# Substitutions in a minibinder against Kocuria ThiS

The target was the thiamine biosynthesis protein ThiS from Kocuria.

Target sequence: MTTDPTTTPPAPSPGPGTSSTPTATVNGSPVPVREGLTLRDMVSELTGRELTARGTSADGAPLGIAVAVDDAVVPRSLWATTPVTAGQGVEIVTAVQGG

Starting binder sequence: SPNVYAMSDEEIVKYFDDIAYEIVEKLKGTISEGEMRAIMRRVLKIYKELYKVLNLPPGAISEKEKKRRAKELIDAAKRILAAA

Modelled complex:
């Protein structure tokens, strides 16, 4: 028989906007990471483009971007299912200098 | 293998991306995460060389030479896939 004077204290979640906000890097710059963030979301936000589930532009325009996480390329068709988590380094490589 | 000389730059990039996807699909669940990362680092280097070729200014090299270089890079990625 054991008695437990204290229930399991869950660690309280920090509020948004604290200095301890989880971050990844994108091309060396810190970017905040939210739960559920994917590479597709990140690319969409950085380019201002709406992307399909396969990582293509919804308007059909070419998207000459390759993406790597921690130096390993992630094929475009896997962006929507590839999470971005704190501490990861993301590299975005573009084919466009005016295309 | 496709005729790279008949493909647009966009078609070349899509074809390359399909090769990268096939490498992941073929090897996932059969090798360690570290081994997969090492392979996909090699693929990233090839991506970067391809994008350097596609980003050359108009007239810097002939269209034929551009496609020849792109074909070499596609073939390098295919060799990684074949060795997997």
């Amino acid at each position: 028989m054991t008695t437990d004077p204290t229930t399991t204290p869950p660690a309280p979640s920090p509020g948004p906007g604290t200095s301890s906000t989880p971050t990844a890097t994108v091309n060396g710059s810190p970017v905040p990471v939210r739960e559920g963030l994917t590479l597709r979301d990140m690319v969409s936000e950085l380019t201002g483009r709406e992307l399909t589930a396969r990582g293509t532009s919804a308007d059909g325009a070419p998207l000459g971007i390759a993406v790597a996480v921690d130096d390993a390329v992630v094929p475009r068709s896997l962006w929507a299912t590839t999470p971005v988590t704190a501490g990861q380094g993301v590299e975005i490589v573009t084919a466009v200098q005016g295309g | 293998s496709p005729n790279v000389y008949a493909m647009s730059d966009e078609e070349i990039v899509k074809y390359f991306d399909d090769i990268a996807y096939e490498i992941v699909e073929k090897l996932k669940g059969t090798i360690s995460e570290g081994e997969m990362r090492a392979i996909m680092r090699r693929v990233l280097k090839i991506y970067k060389e391809l994008y350097k070729v596609l980003n050359l200014p108009p007239g810097a090299i002939s269209e034929k030479e551009k496609k020849r270089r792109a074909k070499e890079l596609i073939d390098a990625a295919k060799r990684i896939l074949a060795a997997a």

However plausible they seem, all structures and binding effects described here were computed, not measured.

## 1. Candidate P57E

Binder Pro57 lay in a loop, without lasting target contact. The predicted verdict on P57E was a neutral change. Glu57 also stayed off the target, which probably explains the result. The starting design remained the template, the best design so far and the basis for the next candidate.

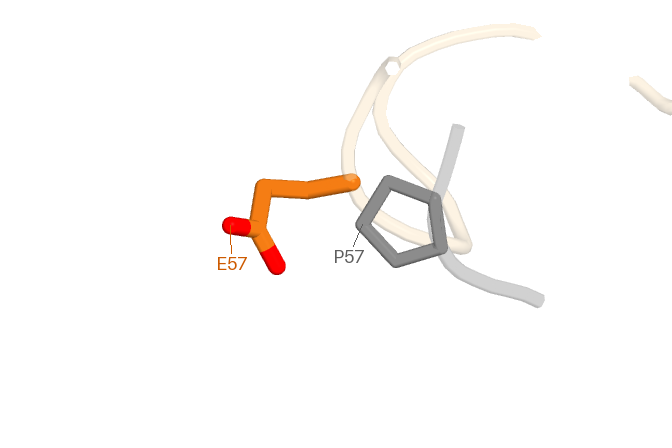
P57E, with the old side chain gray and the new one orange; target residues, otherwise blue, are too distant to appear. Throughout, dashed lines are the polar contacts of just the one model drawn; the text follows the consensus of the predictions, so the two can differ.

## 2. Candidate E10V+A20G+R41P

In binder helix 1, Glu10 touched target Pro62 and Ala20 touched target Pro75; in helix 2, Arg41 grazed target Asp71 and Ala72. In this variant, predicted recognition of the target was far poorer than in the template, and the set was dropped. The binder could not be placed reliably. Proline may have disrupted helix 2, although the combination could not establish which substitution was responsible.

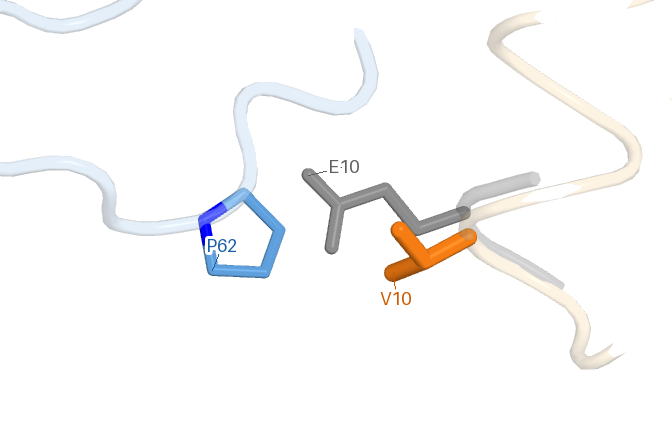
E10V near target Pro62, with the variant laid onto the template's pose.

## 3. Candidate E10Q

Binder Glu10, resting against target Pro62, was next changed alone. In the presence of E10Q, modelled binding appeared unaffected, and the template stood. Gln10 only brushed target Gln97, while binder Asn55 gained contact with target Val96. The negative charge at position 10 seemed dispensable.

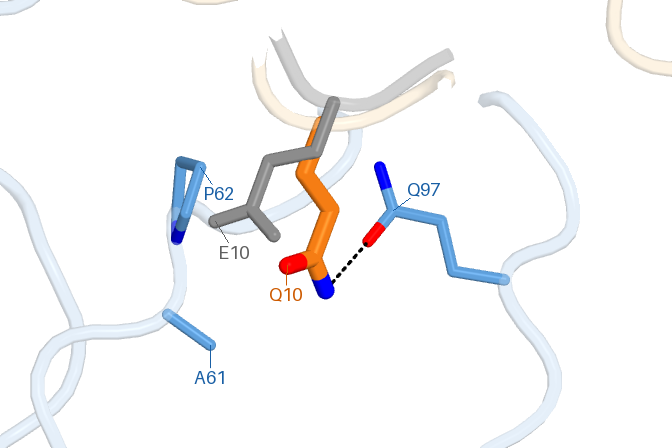
E10Q with target Ala61, Pro62 and Gln97.

## 4. Candidate Y51T

Tyr51, in binder helix 2, lay against target Gly64 to Ala66 and Val93 to Ala95, and hydrogen-bonded to the target's Ile65 backbone. Bearing Y51T, the binder was predicted to bind more strongly, and it became the template.

Thr51 touched only target Val93 and Ala95. Elsewhere, binder Asp9 reached target Val96, and binder Asn55 hydrogen-bonded to the backbone of target Gln97. The bulky ring, despite its many contacts, may have kept neighbouring parts of the binder from settling against the target.

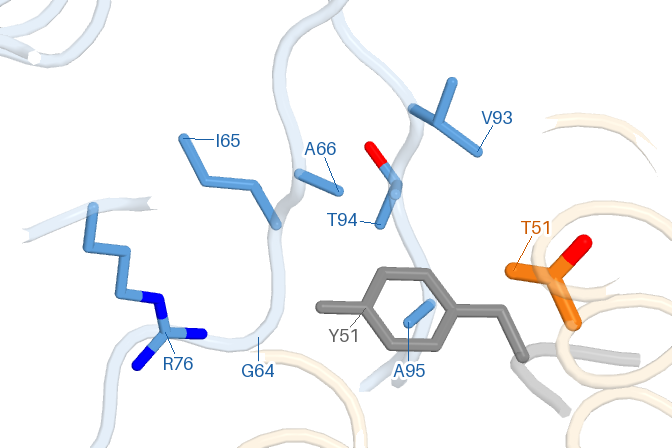
Y51T among target Gly64 to Ala66 and Val93 to Ala95.

## 5. Candidate E25R

Glu25, in binder helix 1, had no persistent partner on the target. In summary, E25R was computed to be neutral, and it was not kept. Arg25 found no partner either, so the charge reversal probably fell outside the interface.

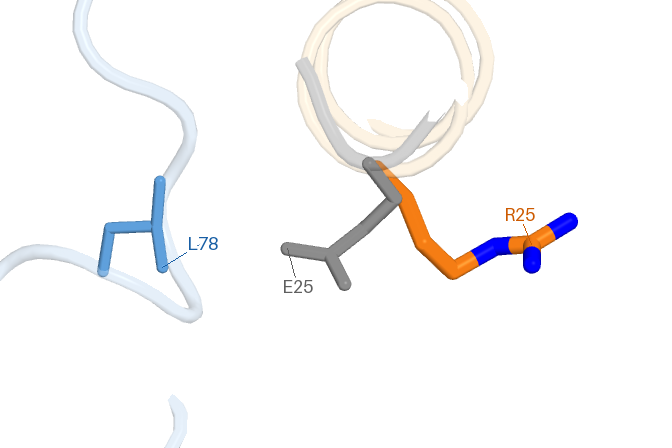
E25R with target Leu78.

## 6. Candidate K14D

Lys14, in binder helix 1, made only glancing contact with target Arg76. In the K14D variant, predicted recognition was greatly improved over the template, which it replaced.

Asp14 nestled against target Pro62 and Leu63, hydrogen-bonded to the backbone of target Leu63 and Gly64, and bonded through its own backbone to target Arg76. Binder Glu10, Glu11 and Val13 gained contacts with target Gly64, Pro62 and Ile65, respectively, although binder Asn55 lost its bond to target Gln97. A short carboxylate suits the backbone NH groups of a loop, and removing lysine may also have eased repulsion from the arginine.

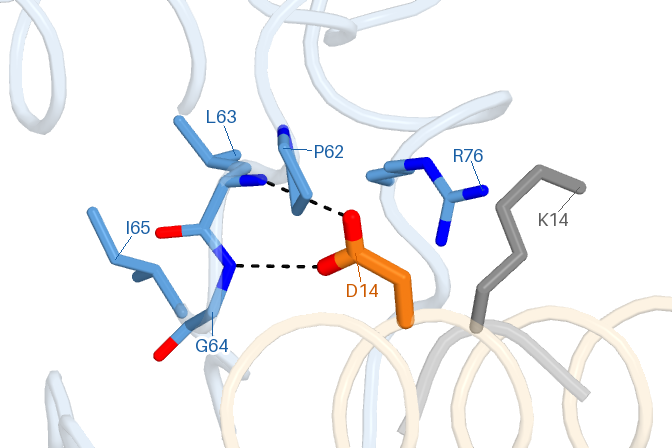
K14D with target Pro62 to Ile65 and Arg76.

## 7. Candidate E10P

Binder Glu10 now touched target Pro62 and Gly64. With E10P present, computed binding appeared unaffected, leaving the template unchanged. Pro10 retained only the Pro62 contact, and binder Arg41 parted from target Asp71. Proline was probably tolerated because a helix's first turn does not need the backbone NH that it lacks.

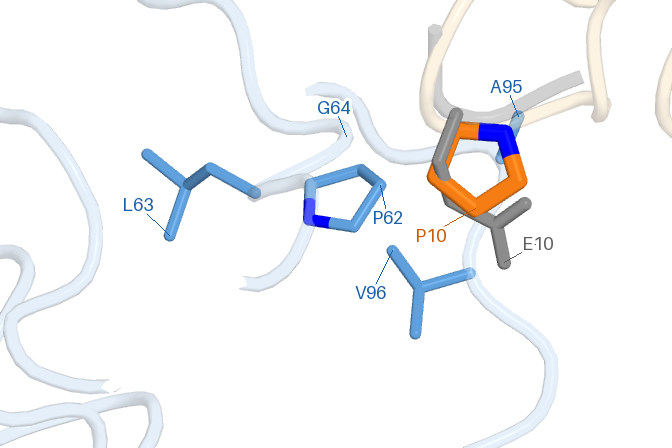
E10P with target Pro62 to Gly64, Ala95 and Val96.

## 8. Candidate E10L+F16L+Y47F

In binder helix 1, Glu10 touched target Pro62 and Gly64, while Phe16 had no stable target contact. Tyr47, in helix 2, met target Ala66 and Val93 and hydrogen-bonded to the latter's backbone. Bearing these substitutions, the binder was expected to bind more strongly, and all three entered the template.

Leu10 added target Ala95 to the existing contacts, Leu16 stayed off the target, and Phe47 lay against target Ala66 and Val73 without the hydrogen bond. Binder Arg37 gained target Ala72 and binder Thr51 gained target Thr94, while binder Arg41 lost target Asp71. Better nonpolar packing was a plausible cause, but no single substitution could be credited.

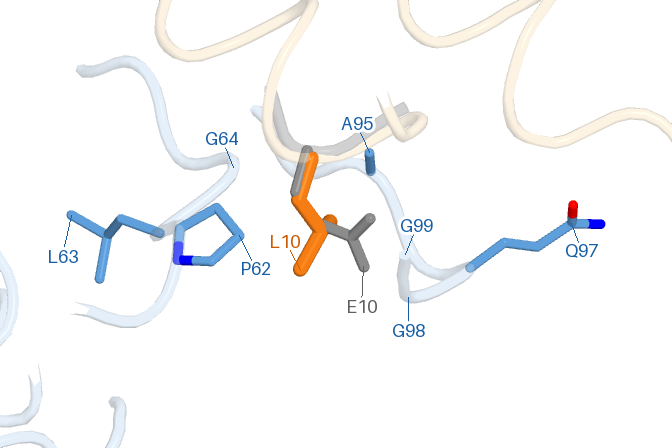
E10L with target Pro62 to Gly64, Ala95 and Gln97 to Gly99.

## 9. Candidate V13A+D14L+A20T

In binder helix 1, Val13 touched target Gly64 and Ile65, Asp14 hydrogen-bonded to target Leu63, Gly64 and Arg76, and Ala20 skimmed target Val73 and Pro75. The predicted verdict on this combination was a setback, and the template was retained.

Leu14 touched only target Pro62, Ala13 merely brushed target Ala95 and Val96, and binder Leu10 and Glu11 lost contacts. Gains elsewhere, including Thr20 against target Pro75, did not compensate. Losing aspartate's hydrogen bonds was a likely cause, though D14L was not tested alone.

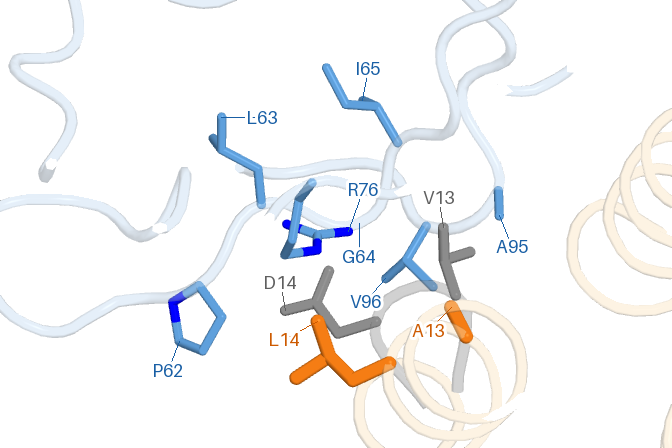
D14L and V13A with target Pro62 to Ile65, Arg76, Ala95 and Val96.

## 10. Candidate K48R

Lys48, in binder helix 2, formed a salt bridge with target Glu91. In the K48R variant, predicted recognition roughly equalled that of the template, so lysine stayed. Arg48 bridged to both target Asp71 and Glu91. The extra pairing may have been offset by the cost of drawing charged groups out of water.

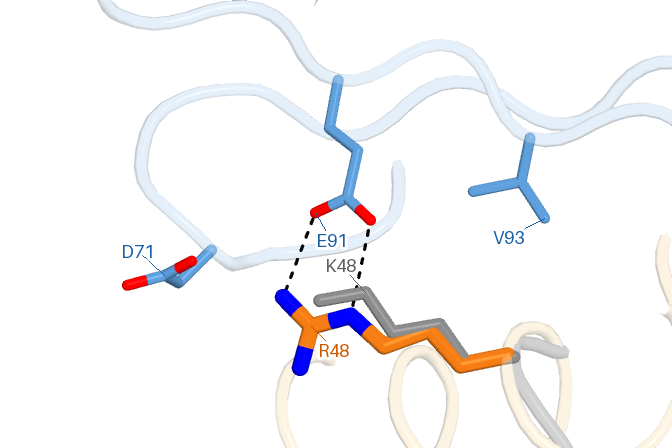
K48R with target Asp71, Glu91 and Val93.

## 11. Candidate L44W

Leu44, in binder helix 2, sat against target Ala68, Asp71 and Val73. In the presence of L44W, modelled binding appeared unchanged, and leucine was kept. Trp44 additionally reached target Ala66, Val67, Glu91 and Val93 and hydrogen-bonded to Glu91. Among other shifts, however, binder Lys48 lost its salt bridge to that glutamate, so gains and losses may have cancelled.

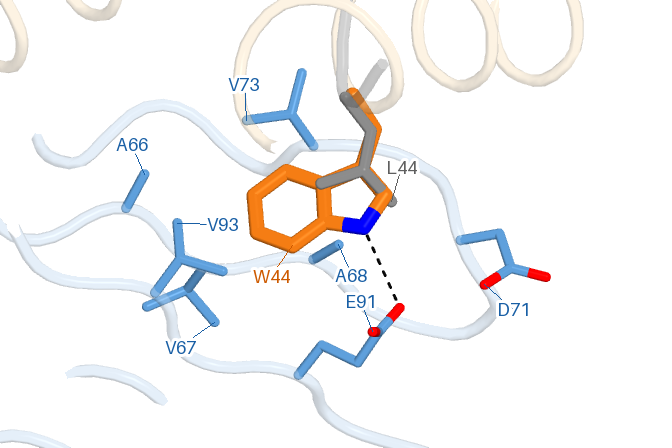
L44W with target Ala66 to Ala68, Asp71, Val73, Glu91 and Val93.

## 12. Candidate L54I

Leu54, in binder helix 2, lightly touched target Ala95 and Gln97. Bearing L54I, the binder had about the same predicted affinity, and the template stood. Binder Ile54 and Thr51 both settled against target Ala95, but binder Val13 lost target Ile65 and binder Asn55 lost target Val96. This looked like an even trade.

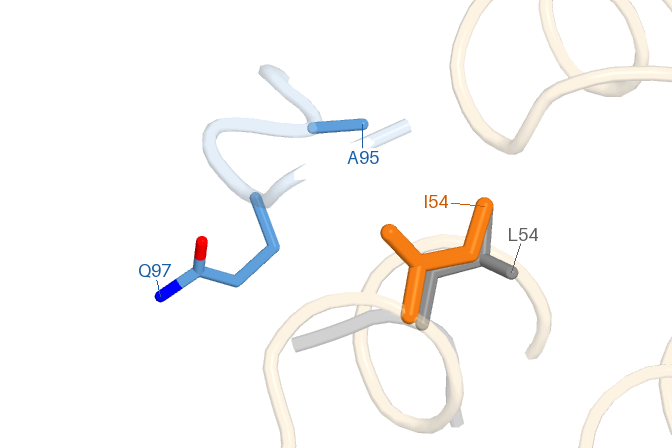
L54I with target Ala95 and Gln97.

## 13. Candidate D9N+L10P+L44F

Binder Asp9, in helix 1, grazed target Ala95 and Gln97; Leu10 touched target Pro62, Gly64 and Ala95; and Leu44 met target Ala68, Asp71 and Val73. Overall, the set was computed to be neutral and was not adopted.

Asn9 reached target Gly98, Pro10 touched target Pro62 and Gln97, and Phe44 added target Glu91 and Val93. As with tryptophan, an aromatic ring at 44 came with loss of binder Lys48's salt bridge, perhaps offsetting the broader packing.

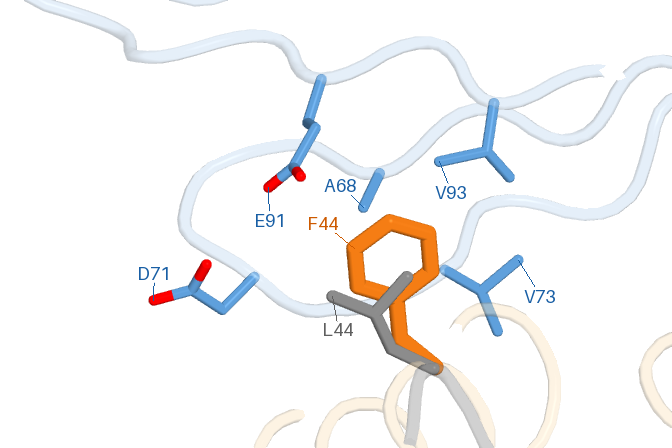
L44F with target Ala68, Asp71, Val73, Glu91 and Val93.

## 14. Candidate T51L

Binder Thr51 rested on target Val93 and Thr94. In the T51L variant, predicted recognition was level with the template's, and threonine stayed. Leu51 added target Ala95, while binder Asp14 exchanged its backbone bond to target Arg76 for packing and a salt bridge. Since leucine served equally well, threonine's advantage over tyrosine probably came from removing the ring rather than from its own hydroxyl.

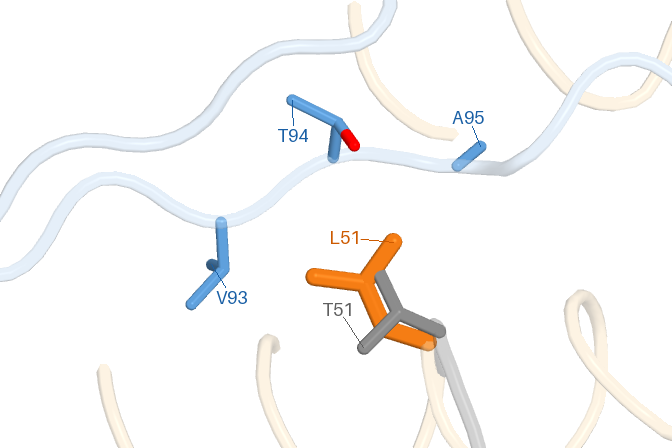
T51L with target Val93, Thr94 and Ala95.

## 15. Candidate S8Y+A20V+M40L

Binder Ser8, in a loop, brushed target Pro62, and Ala20 skimmed target Val73 and Pro75. Met40, in binder helix 2, covered target Ala72, Val73 and Pro75, sharing a backbone hydrogen bond with Val73. With these substitutions present, computed binding appeared unaffected, and none was kept.

Tyr8 made no lasting contact, and Val20 met target Pro75. Leu40 packed only against target Ala72 but preserved the backbone bond. Valine may have made up for packing lost with methionine.

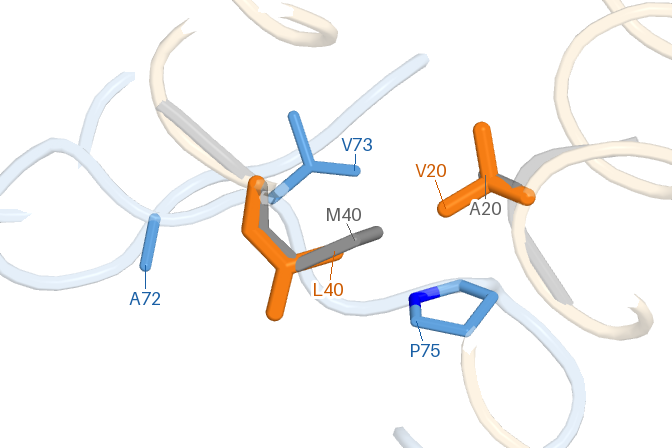
M40L and A20V with target Ala72, Val73 and Pro75.

## 16. Candidate A20G

Binder Ala20 was only marginally in contact with target Val73 and Pro75. Bearing A20G, the binder was predicted to bind with unchanged strength, and alanine stayed. Gly20 still grazed target Pro75, suggesting that the methyl group contributed little. Although the template had since changed, this made A20G a less likely cause of candidate 2's outcome.

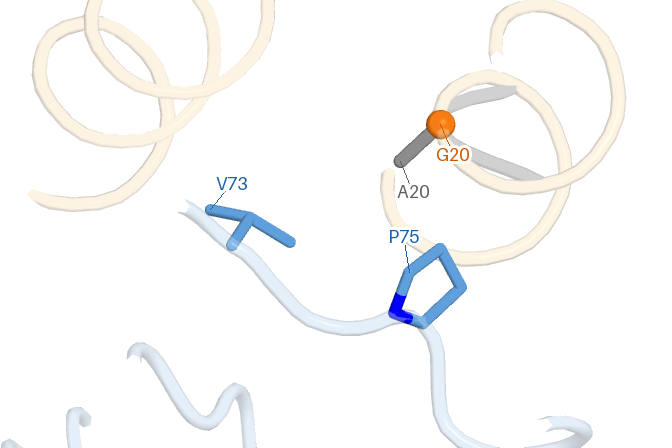
A20G with target Val73 and Pro75.

## 17. Candidate M40L

Binder Met40, lying across target Ala72, Val73 and Pro75, was now replaced alone. The predicted verdict on M40L was neutral, and the template stood. Leu40 lost the Pro75 contact but kept the others and the backbone bond to target Val73, while binder Arg41 gained target Asp71. That preserved bond may have mattered more than methionine's reach.

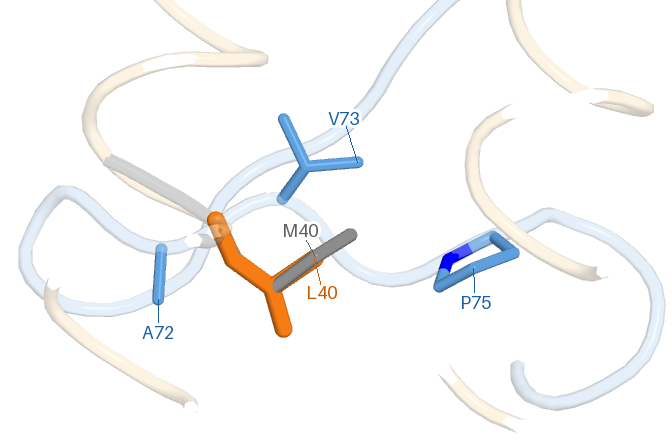
M40L with target Ala72, Val73 and Pro75.

## 18. Candidate L10H

Binder Leu10 touched target Pro62, Gly64 and Ala95. In the L10H variant, modelled recognition matched that of the template, so leucine remained. His10 added target Leu63, Gln97 and Gly98 and hydrogen-bonded to the backbone of target Ala95 and Gln97. These richer contacts did not explain the unchanged result.

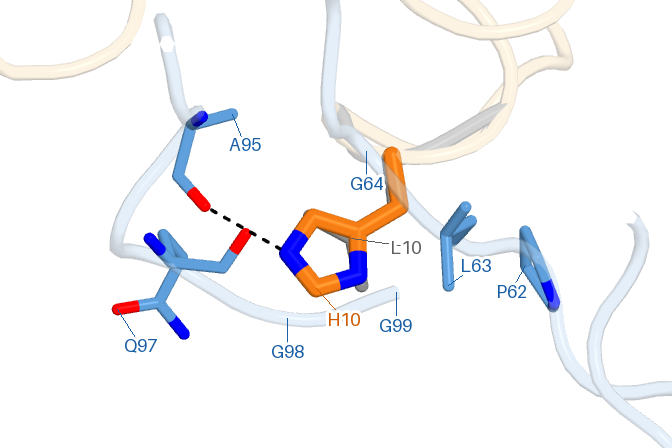
L10H with target Pro62 to Gly64, Ala95 and Gln97 to Gly99.

## 19. Candidate D9H

Binder Asp9 made slight contact with target Ala95 and Gln97. In the presence of D9H, predicted binding appeared unaffected, and the substitution was set aside. His9 lay against target Gly98 and Gly99 and hydrogen-bonded to their backbones, while binder Thr51 gained target Ala95. These terminal glycines are probably flexible, so holding them may have brought little net benefit.

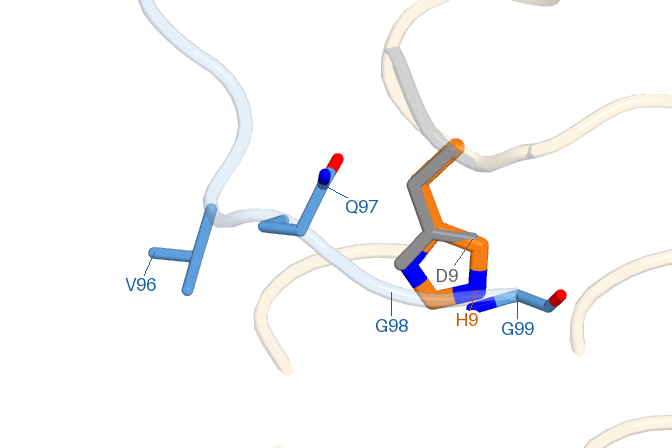
D9H with target Val96 to Gly99.

## What the predictions favor for this target

The best design was candidate 8, which carried E10L+K14D+F16L+Y47F+Y51T relative to the start and ranked far above it in predicted binding.

Final binder sequence: SPNVYAMSDLEIVDYLDDIAYEIVEKLKGTISEGEMRAIMRRVLKIFKELTKVLNLPPGAISEKEKKRRAKELIDAAKRILAAA

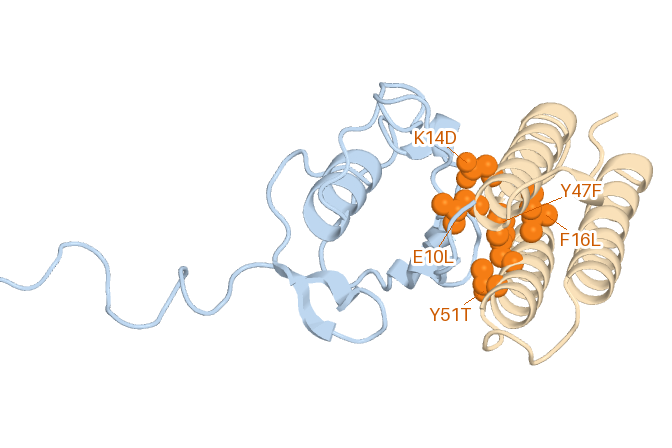
The final complex, with the target pale blue, the binder pale orange and side chains that differ from the start as orange spheres.

On binder helix 1, the predictions most clearly favored aspartate at 14, facing the backbone of target Leu63 and Gly64. Beside it, Val13 met target Gly64 and Ile65, and position 10 accepted varied side chains. Binder Asp17 and Asp18 formed salt bridges with target Arg76, and binder Tyr21 covered target Pro75, Ser77 and Leu78. This suggested acids at 17 and 18 and a broad ring at 21, although these were never varied.

On binder helix 2, the predictions supported a nonpolar face over target Ala66, Ala68 and Val73: methionine or leucine at 40, valine at 43, leucine or an aromatic residue at 44, and phenylalanine at 47. Lysine or arginine at 48 paired with target Glu91, and threonine or leucine suited 51. Binder Arg37 and Asn55, both unvaried, hydrogen-bonded to the target backbone at either end.

The predictions argued against lysine at 14 and tyrosine at 51 and, less certainly, against leucine at 14 and proline at 41. Extra contacts alone, whether from larger rings at 44 or with the target's tail, brought no predicted gain.